Substitutions in a minibinder against a Sphingomonas I78 family peptidase inhibitor

The target was an I78 family peptidase inhibitor from Sphingomonas, or possibly one domain of it: MLWLLVLAAMPQEEVGPQEDAGVCAAGQAEVLVGERYRRGVPTRAKRLSGARTVRVMWPGQMVTMDFREDRINVRVDYRRRIVAVRCG

The starting minibinder was: GLAEAEKYAKLTNYYAYVGDKKNAREAFEKLEKVAGKKDPDQLSVLFQTAGAVAQYNKKEGRKWLLELKKKYSSDPEAVELIDDILANQ

Computed backbone of the complex, before any changes:
């Protein structure tokens, strides 16, 4: 009788084929909601979402109504708090 | 007060977005006049509005932020916020 110790190589987490395509998934970037805006937030938002680009939306800012699957939006209020993060 | 600062912030944003530099600057100067009595919330409105302008017109918005940084250089919290906004540009 052979007992296999399963130190199996874990299935490698699939890195999507498009790190270069930058498809945004907002889930992990939602940890930013409630934080004060500081430098480095755009970089963290891109890393956490996989997005290629970031749009920081200051209060009252006019923005295009388009949807971009490669963009994470970070909305800031007048008290410098991040109030929403969303792909689009 | 804050409502008046928000009014001029919206006007500044609109004019800068449509490319009307003269009216954008005039609205921004009115915003600064309202905010310049050192209410932290109104100063935040002022600095973030310049940040929004930088997203429509990078050169103009950065110019405004650098001017504000010089003007408010004795206020460490103002300088910190301005620098955090500049780093996004």
């Amino acid at each position: 009788m052979l007992w296999l110790l399963v130190l199996a190589a874990m299935p490698q987490e699939e890195v999507g084929p498009q790190e270069d395509a930058g498809v945004c998934a907002a889930g992990q970037a939602e940890v930013l909601v409630g934080e004060r805006y500081r430098r480095g937030v755009p970089t963290r938002a891109k890393r956490l979402s996989g997005a290629r680009t970031v749009r920081v939306m200051w209060p009252g800012q006019m923005v295009t109504m388009d949807f971009r699957e490669d963009r994470i939006n970070v909305r800031v209020d007048y008290r410098r708090r991040i109030v929403a993060v969303r792909c689009g | 007060g804050l409502a008046e600062a928000e009014k001029y912030a919206k006007l500044t944003n609109y004019y800068a977005y449509v490319g009307d530099k003269k009216n954008a600057r005039e609205a921004f100067e009115k915003l600064e006049k309202v905010a310049g009595k050192k209410d932290p919330d109104q100063l935040s409105v002022l600095f973030q509005t310049a940040g929004a302008v930088a997203q429509y017109n990078k050169k103009e918005g950065r110019k405004w932020l650098l001017e504000l940084k010089k003007k408010y250089s004795s206020d460490p919290e103002a300088v910190e916020l301005i620098d955090d906004i500049l780093a996004n540009q």

All structures and binding effects described here were predicted by computation, and none was measured.

1. For L81→F, the predicted consequence was much weaker binding than in the starting design, the first incumbent. L81, on binder helix 5, had rested against target R80. The mutant could not be placed reliably, so the ring may have been too bulky for this interface as it stood.

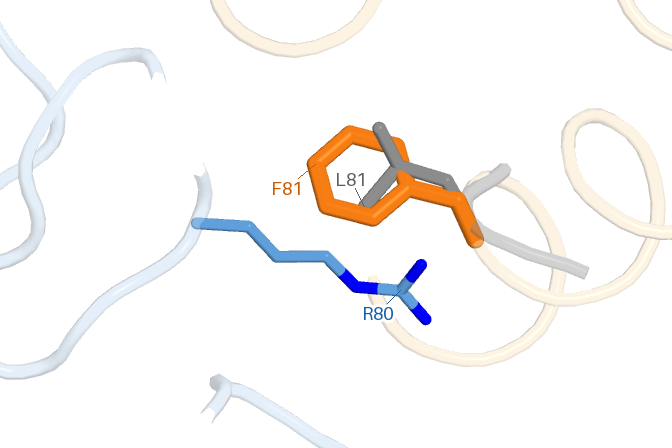
L81→F overlaid on the earlier pose near target R80, with the old side chain gray, the new one orange and target residues blue. The close-ups each come from a single predicted structure, whose polar contacts are dashed; some don't hold up in repeat predictions, and the text doesn't count them.

2. The S44→A mutant, modelled with the target, appeared to be a weaker binder. S44, on helix 3, had hydrogen-bonded to the backbone of target Y78. Alanine lacks the hydroxyl, which probably explained the loss, though no dependable pose emerged.

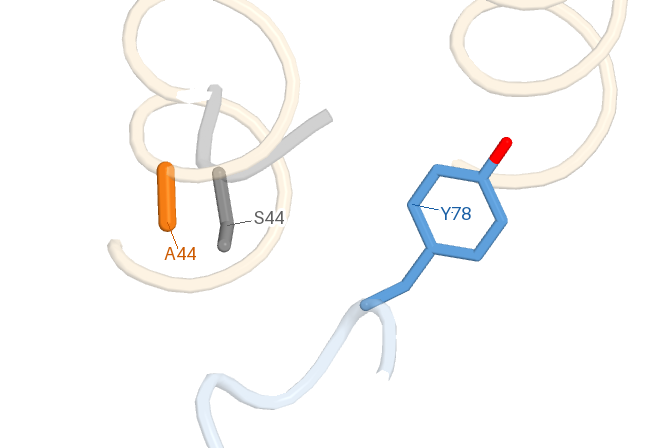
S44→A beside target Y78.

3. Judged against the incumbent, I85→R had a far looser predicted hold. I85, on helix 5, had lain against target W58, and the mutant found no settled position. A long, charged side chain was presumably a poor replacement for a compact hydrophobic one against that indole.

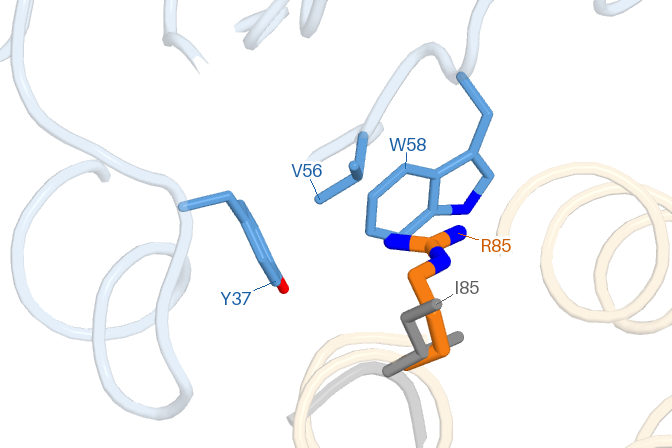
I85→R overlaid on the earlier pose, with target Y37, V56 and W58.

4. With S44→A/D83→E installed, the binder was predicted to be inferior, and its placement was uncertain. The serine hydroxyl was again missing, while D83, on helix 5, had only grazed target R39. Lengthening that acid brought no evident rescue.

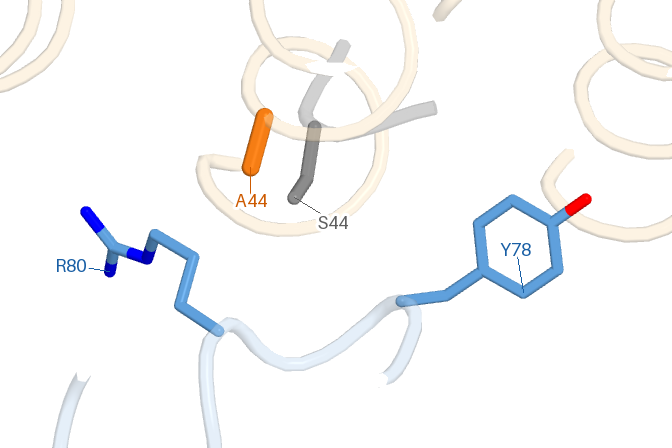
The S44→A substitution of this pair, with target Y78 and R80.

5. Given E6→K/Y56→W, the binder was expected to bind much less strongly. E6, on helix 1, had leaned on target Y78. Y56, on helix 3, had covered target Q61 and M62 and hydrogen-bonded to the M62 backbone. With no reliable pose, the charge reversal and the larger ring were both suspects.

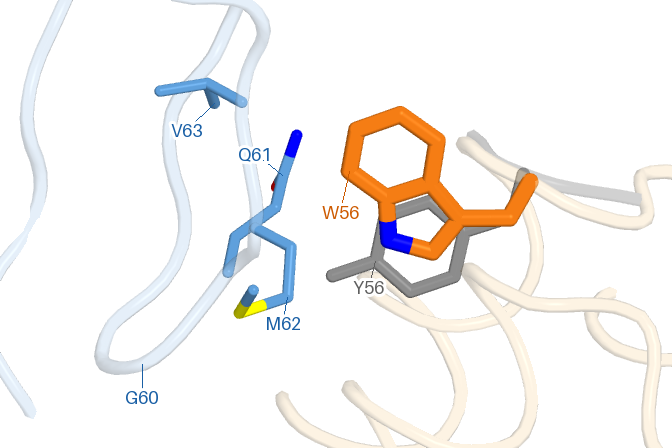
Y56→W overlaid on the earlier pose, with target G60, Q61, M62 and V63.

6. For Q48→M/E60→L, the predicted consequence was much stronger binding, and this mutant became the incumbent. Q48, on helix 3, had lain against target W58 and P59 and hydrogen-bonded to the backbone of D77 and Y78. Methionine gave up those bonds, kept W58 and P59, and reached target R80. Binder L2 also met target R79, K10 met target Y78, and D84 bonded to target Y37, while losses included the S44 bond to target Y78. Position 60, on helix 4, had no lasting target contact with either residue. A flexible nonpolar side chain against tryptophan and proline was therefore the likelier explanation, although the substitutions were not separated.

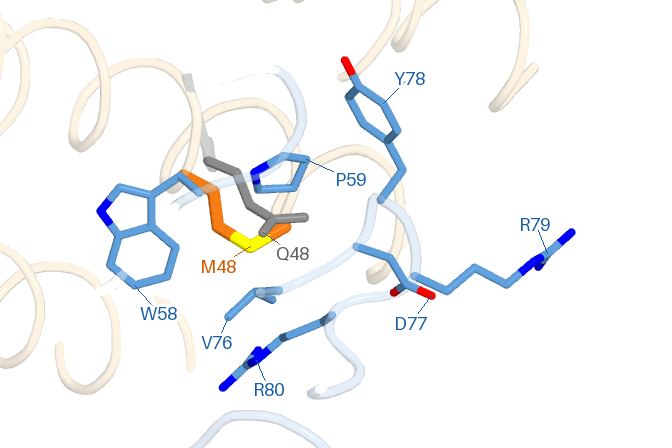
Q48→M among target W58, P59, V76, D77, Y78, R79 and R80.

7. The A52→L/E80→Q mutant appeared much weaker in the model and had no trustworthy pose. A52, on helix 3, had sat against target W58 and Q61, where leucine may not have fitted. On helix 5, glutamine removed the charge that let E80 form a salt bridge with target R39. Either could have been responsible.

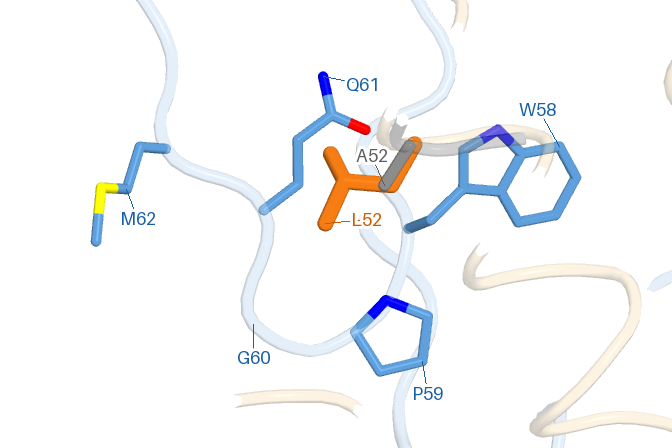
A52→L overlaid on the earlier pose, with target W58 through M62.

8. Judged against the incumbent, L81→F had a firmer predicted hold, and it was carried forward. Leucine had by now been touching target Y37 and R80; phenylalanine kept both and added W58. Binder D41 gained a salt bridge with target R36, and S44 settled against target R80. The same substitution had been very costly in the starting design, so Q48→M/E60→L had apparently created a setting in which the ring could join the target's aromatics.

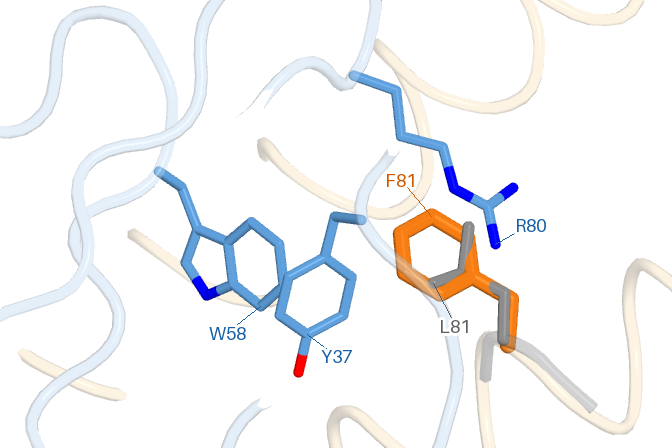
L81→F with target Y37, W58 and R80.

9. With K10→E/Q55→L installed, the binder was predicted to be far inferior. On helix 1, glutamate only brushed target Y78, where K10 had rested, though binder A9 moved against that ring. On helix 3, leucine still touched target Q61 but could not reproduce the hydrogen bonds from Q55 to that residue and the target V56 backbone. Those lost bonds were a plausible cause, as was the charge reversal.

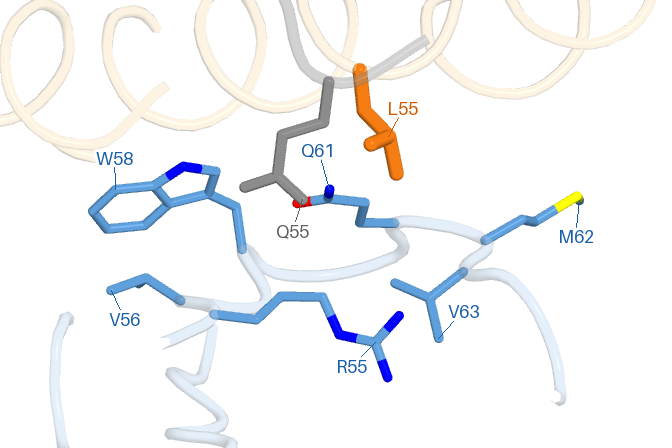
Q55→L with target R55, V56, W58, Q61, M62 and V63.

10. Given K10→R, the binder was expected to bind about as strongly, and the incumbent stayed. Arginine kept the positive charge but made only glancing contact with target Y78, and binder S44 no longer nestled against target R80. Neither close contact seemed essential.

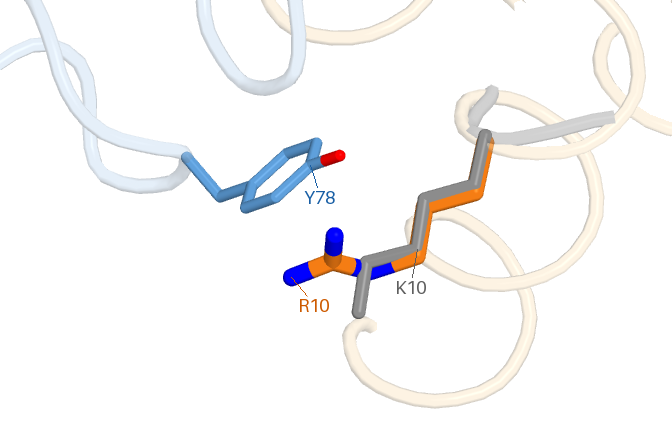
K10→R beside target Y78.

11. For N13→Q/E80→S, the predicted consequence was much weaker binding, in a different pose. N13, on helix 1, had skimmed target P59, G60 and Q61, while E80 had paired with target R39. Neither replacement held a target contact. Losing the salt bridge may have mattered, but this was not tested alone.

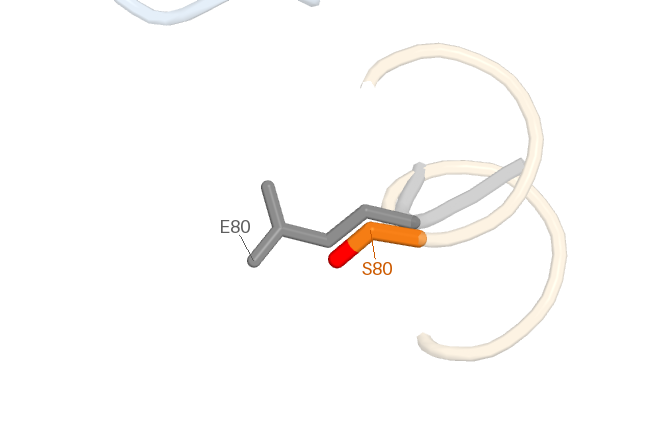
E80→S, with the old binder overlaid on the new pose and no target residue close enough to draw.

12. The A52→K mutant, as modelled, appeared to be a far weaker binder. It adopted another pose, in which lysine made no sustained contact. Alanine had fitted against target W58 and Q61, and this result, consistent with the earlier leucine mutant, suggested little room for anything larger.

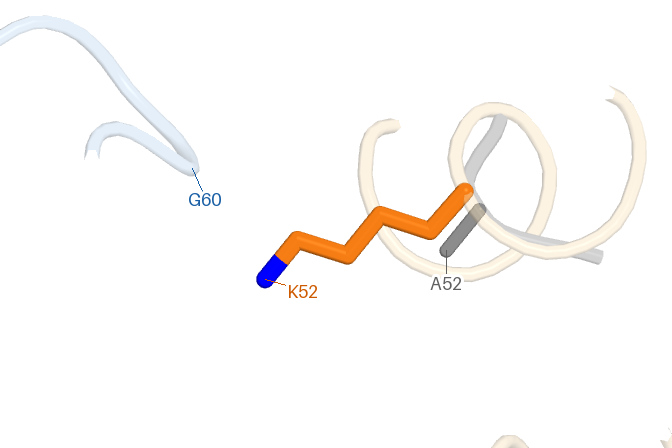
A52→K near target G60, with the old binder overlaid on the new pose.

13. Judged against the incumbent, A9→P/K10→M had a looser predicted hold. Both helix 1 positions left target Y78, with proline skimming target P59 and G60 and methionine skimming G60. Binder N13 closed on target G60, but Q55 lost its hydrogen bonds to target V56 and Q61. Proline, lacking a backbone amide hydrogen, may have distorted the helix, though its effect was not isolated.

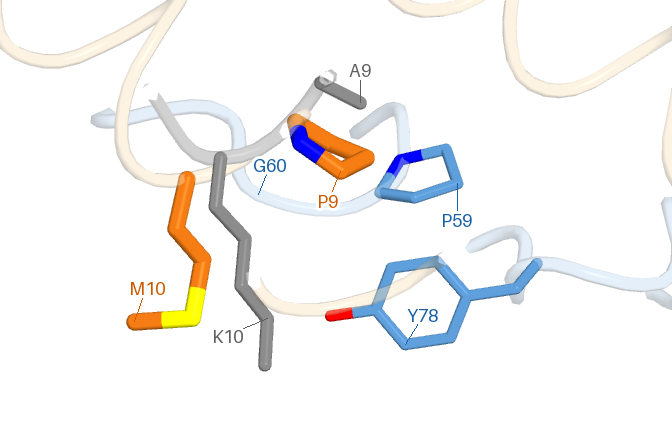
A9→P/K10→M with target P59, G60 and Y78.

14. With N13→Y/Y17→N installed, the binder was predicted to be much inferior. Y17, on helix 1, had lain against target M62, a favorable pairing of ring and thioether. The pose changed and neither new residue engaged the target. Removing that ring could have been responsible, as could adding bulk beside the target's P59–Q61 loop.

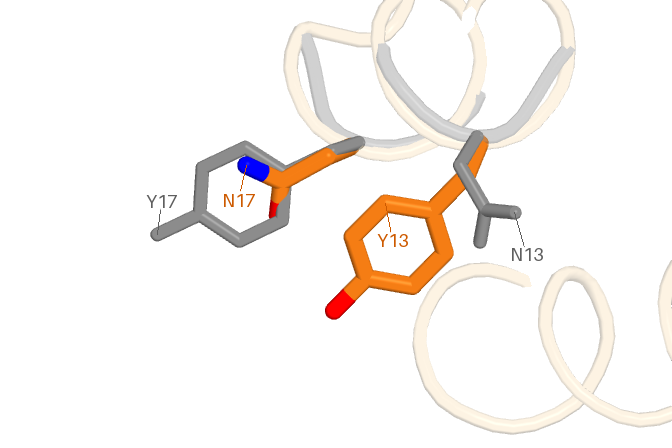
N13→Y/Y17→N, with the old binder overlaid on the new pose and no target residue within drawing range.

15. Given A9→Q, the binder was expected to bind much less strongly. Alanine had only grazed target Y78; in a shifted pose, glutamine grazed target G60. Binder D84 gained a salt bridge with target R80, but K10, D41 and S44 lost their interactions with target Y78, R36 and R80, respectively. A small residue here probably let helix 1 sit properly.

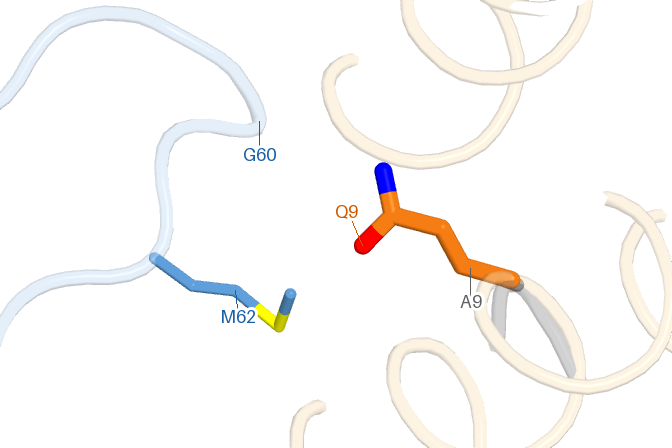
A9→Q with target G60 and M62, the old binder overlaid on the new pose.

16. For N13→L/D84→N, the predicted consequence was much weaker binding, with a changed pose. Leucine had no persistent target contact. On helix 5, D84 had hydrogen-bonded to target Y37, whereas asparagine merely brushed target R80. The neutral amide may have been a poorer acceptor, but leucine could also have contributed.

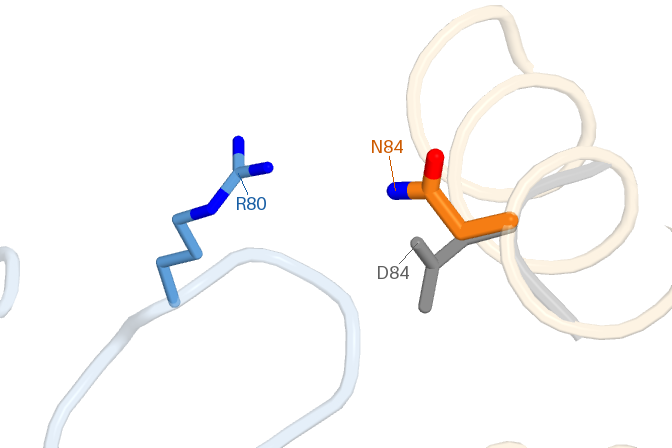
D84→N near target R80, with the old binder overlaid on the new pose.

17. The F81→H/N88→S mutant appeared weaker in the model. Histidine kept target R80 but lost Y37 and W58. Further along helix 5, serine exchanged the contact of N88 with target P42 for a hydrogen bond to target Y37. Other contacts rearranged, with binder E80 gaining a salt bridge to target R38 and D41 losing its bridge to target R36. The smaller, more polar ring probably filled the aromatic site less well, although serine's share was unknown.

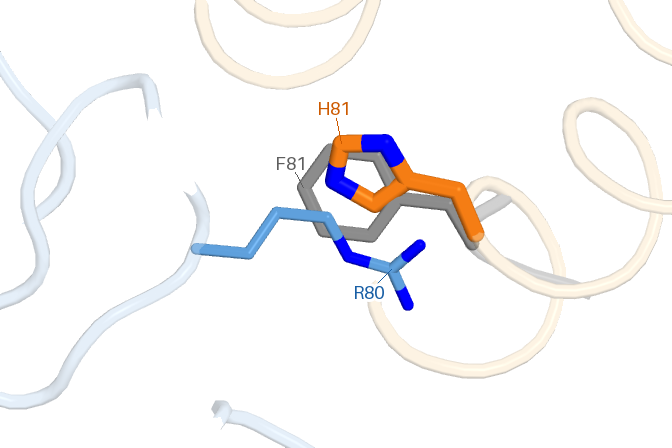
F81→H near target R80, with the old binder overlaid on the new pose.

18. Judged against the incumbent, K10→E/M48→Q had a far looser predicted hold and no reliable pose. Restoring glutamine removed the methionine from target W58, P59 and R80, which fitted a preference for nonpolar character there. However, K10→E, beside target Y78, had already appeared in another much weaker mutant and may have shared the blame.

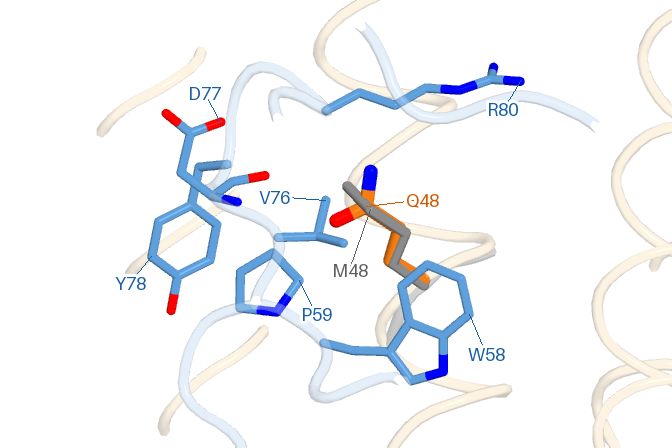
M48→Q overlaid on the earlier pose, with target W58, P59, V76, D77, Y78 and R80.

19. With D84→S installed, the binder was predicted to be far inferior. The hydrogen bond to target Y37 disappeared, serine found no stable partner, and the pose changed. Together with the asparagine mutant, this suggested a need for the carboxylate, both as an acceptor and as a negative charge near the target's arginines.

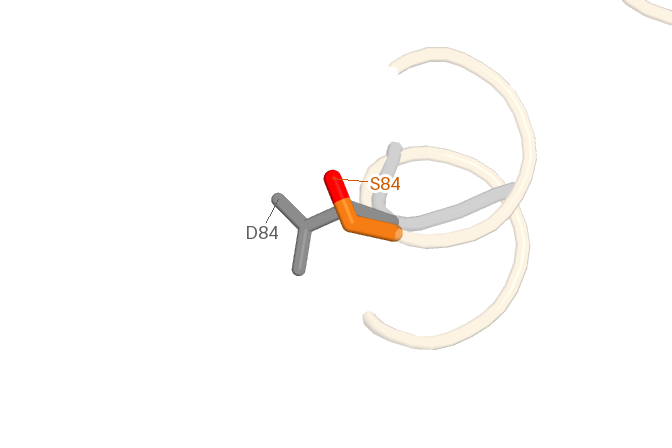
D84→S, with the old binder overlaid on the new pose and no target residue near enough to show.

The best design was mutant 8, carrying Q48→M/E60→L/L81→F. It had a confidently modelled interface and was predicted to bind far better than the starting design: GLAEAEKYAKLTNYYAYVGDKKNAREAFEKLEKVAGKKDPDQLSVLFMTAGAVAQYNKKLGRKWLLELKKKYSSDPEAVEFIDDILANQ

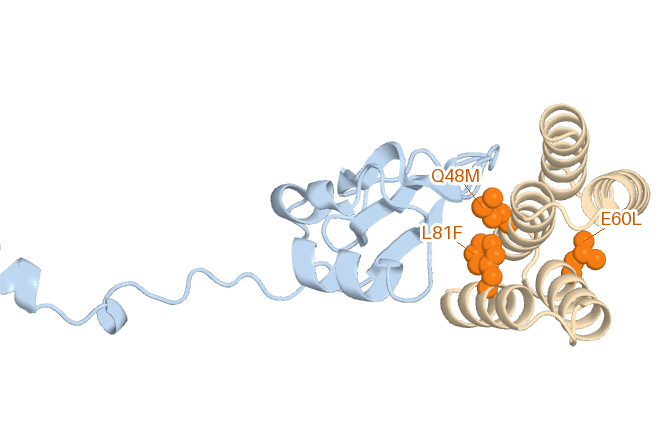
The final complex, with the target pale blue, the binder pale orange and side chains that differ from the start as orange spheres.

The predictions favored a binder that surrounded target W58 with nonpolar side chains from helices 3 and 5: methionine at 48, alanine at 52, isoleucine at 85 and phenylalanine at 81, the last only once Q48→M/E60→L was present. Around these, they favored an acid at 84 for target Y37, serine at 44 (tested only in the starting design), a small residue at 9, and either lysine or arginine at 10.

Less certain, because they were changed only in pairs or not at all, were the binder's acids at 41 and 80 for target R36 and R39, Q55 for hydrogen bonds to target V56 and Q61, and the tyrosines at 17 and 56 against target M62. The models argued against larger residues at 9 and 52, arginine at 85 and loss of the carboxylate at 84, and against assuming that a substitution would behave alike in every background.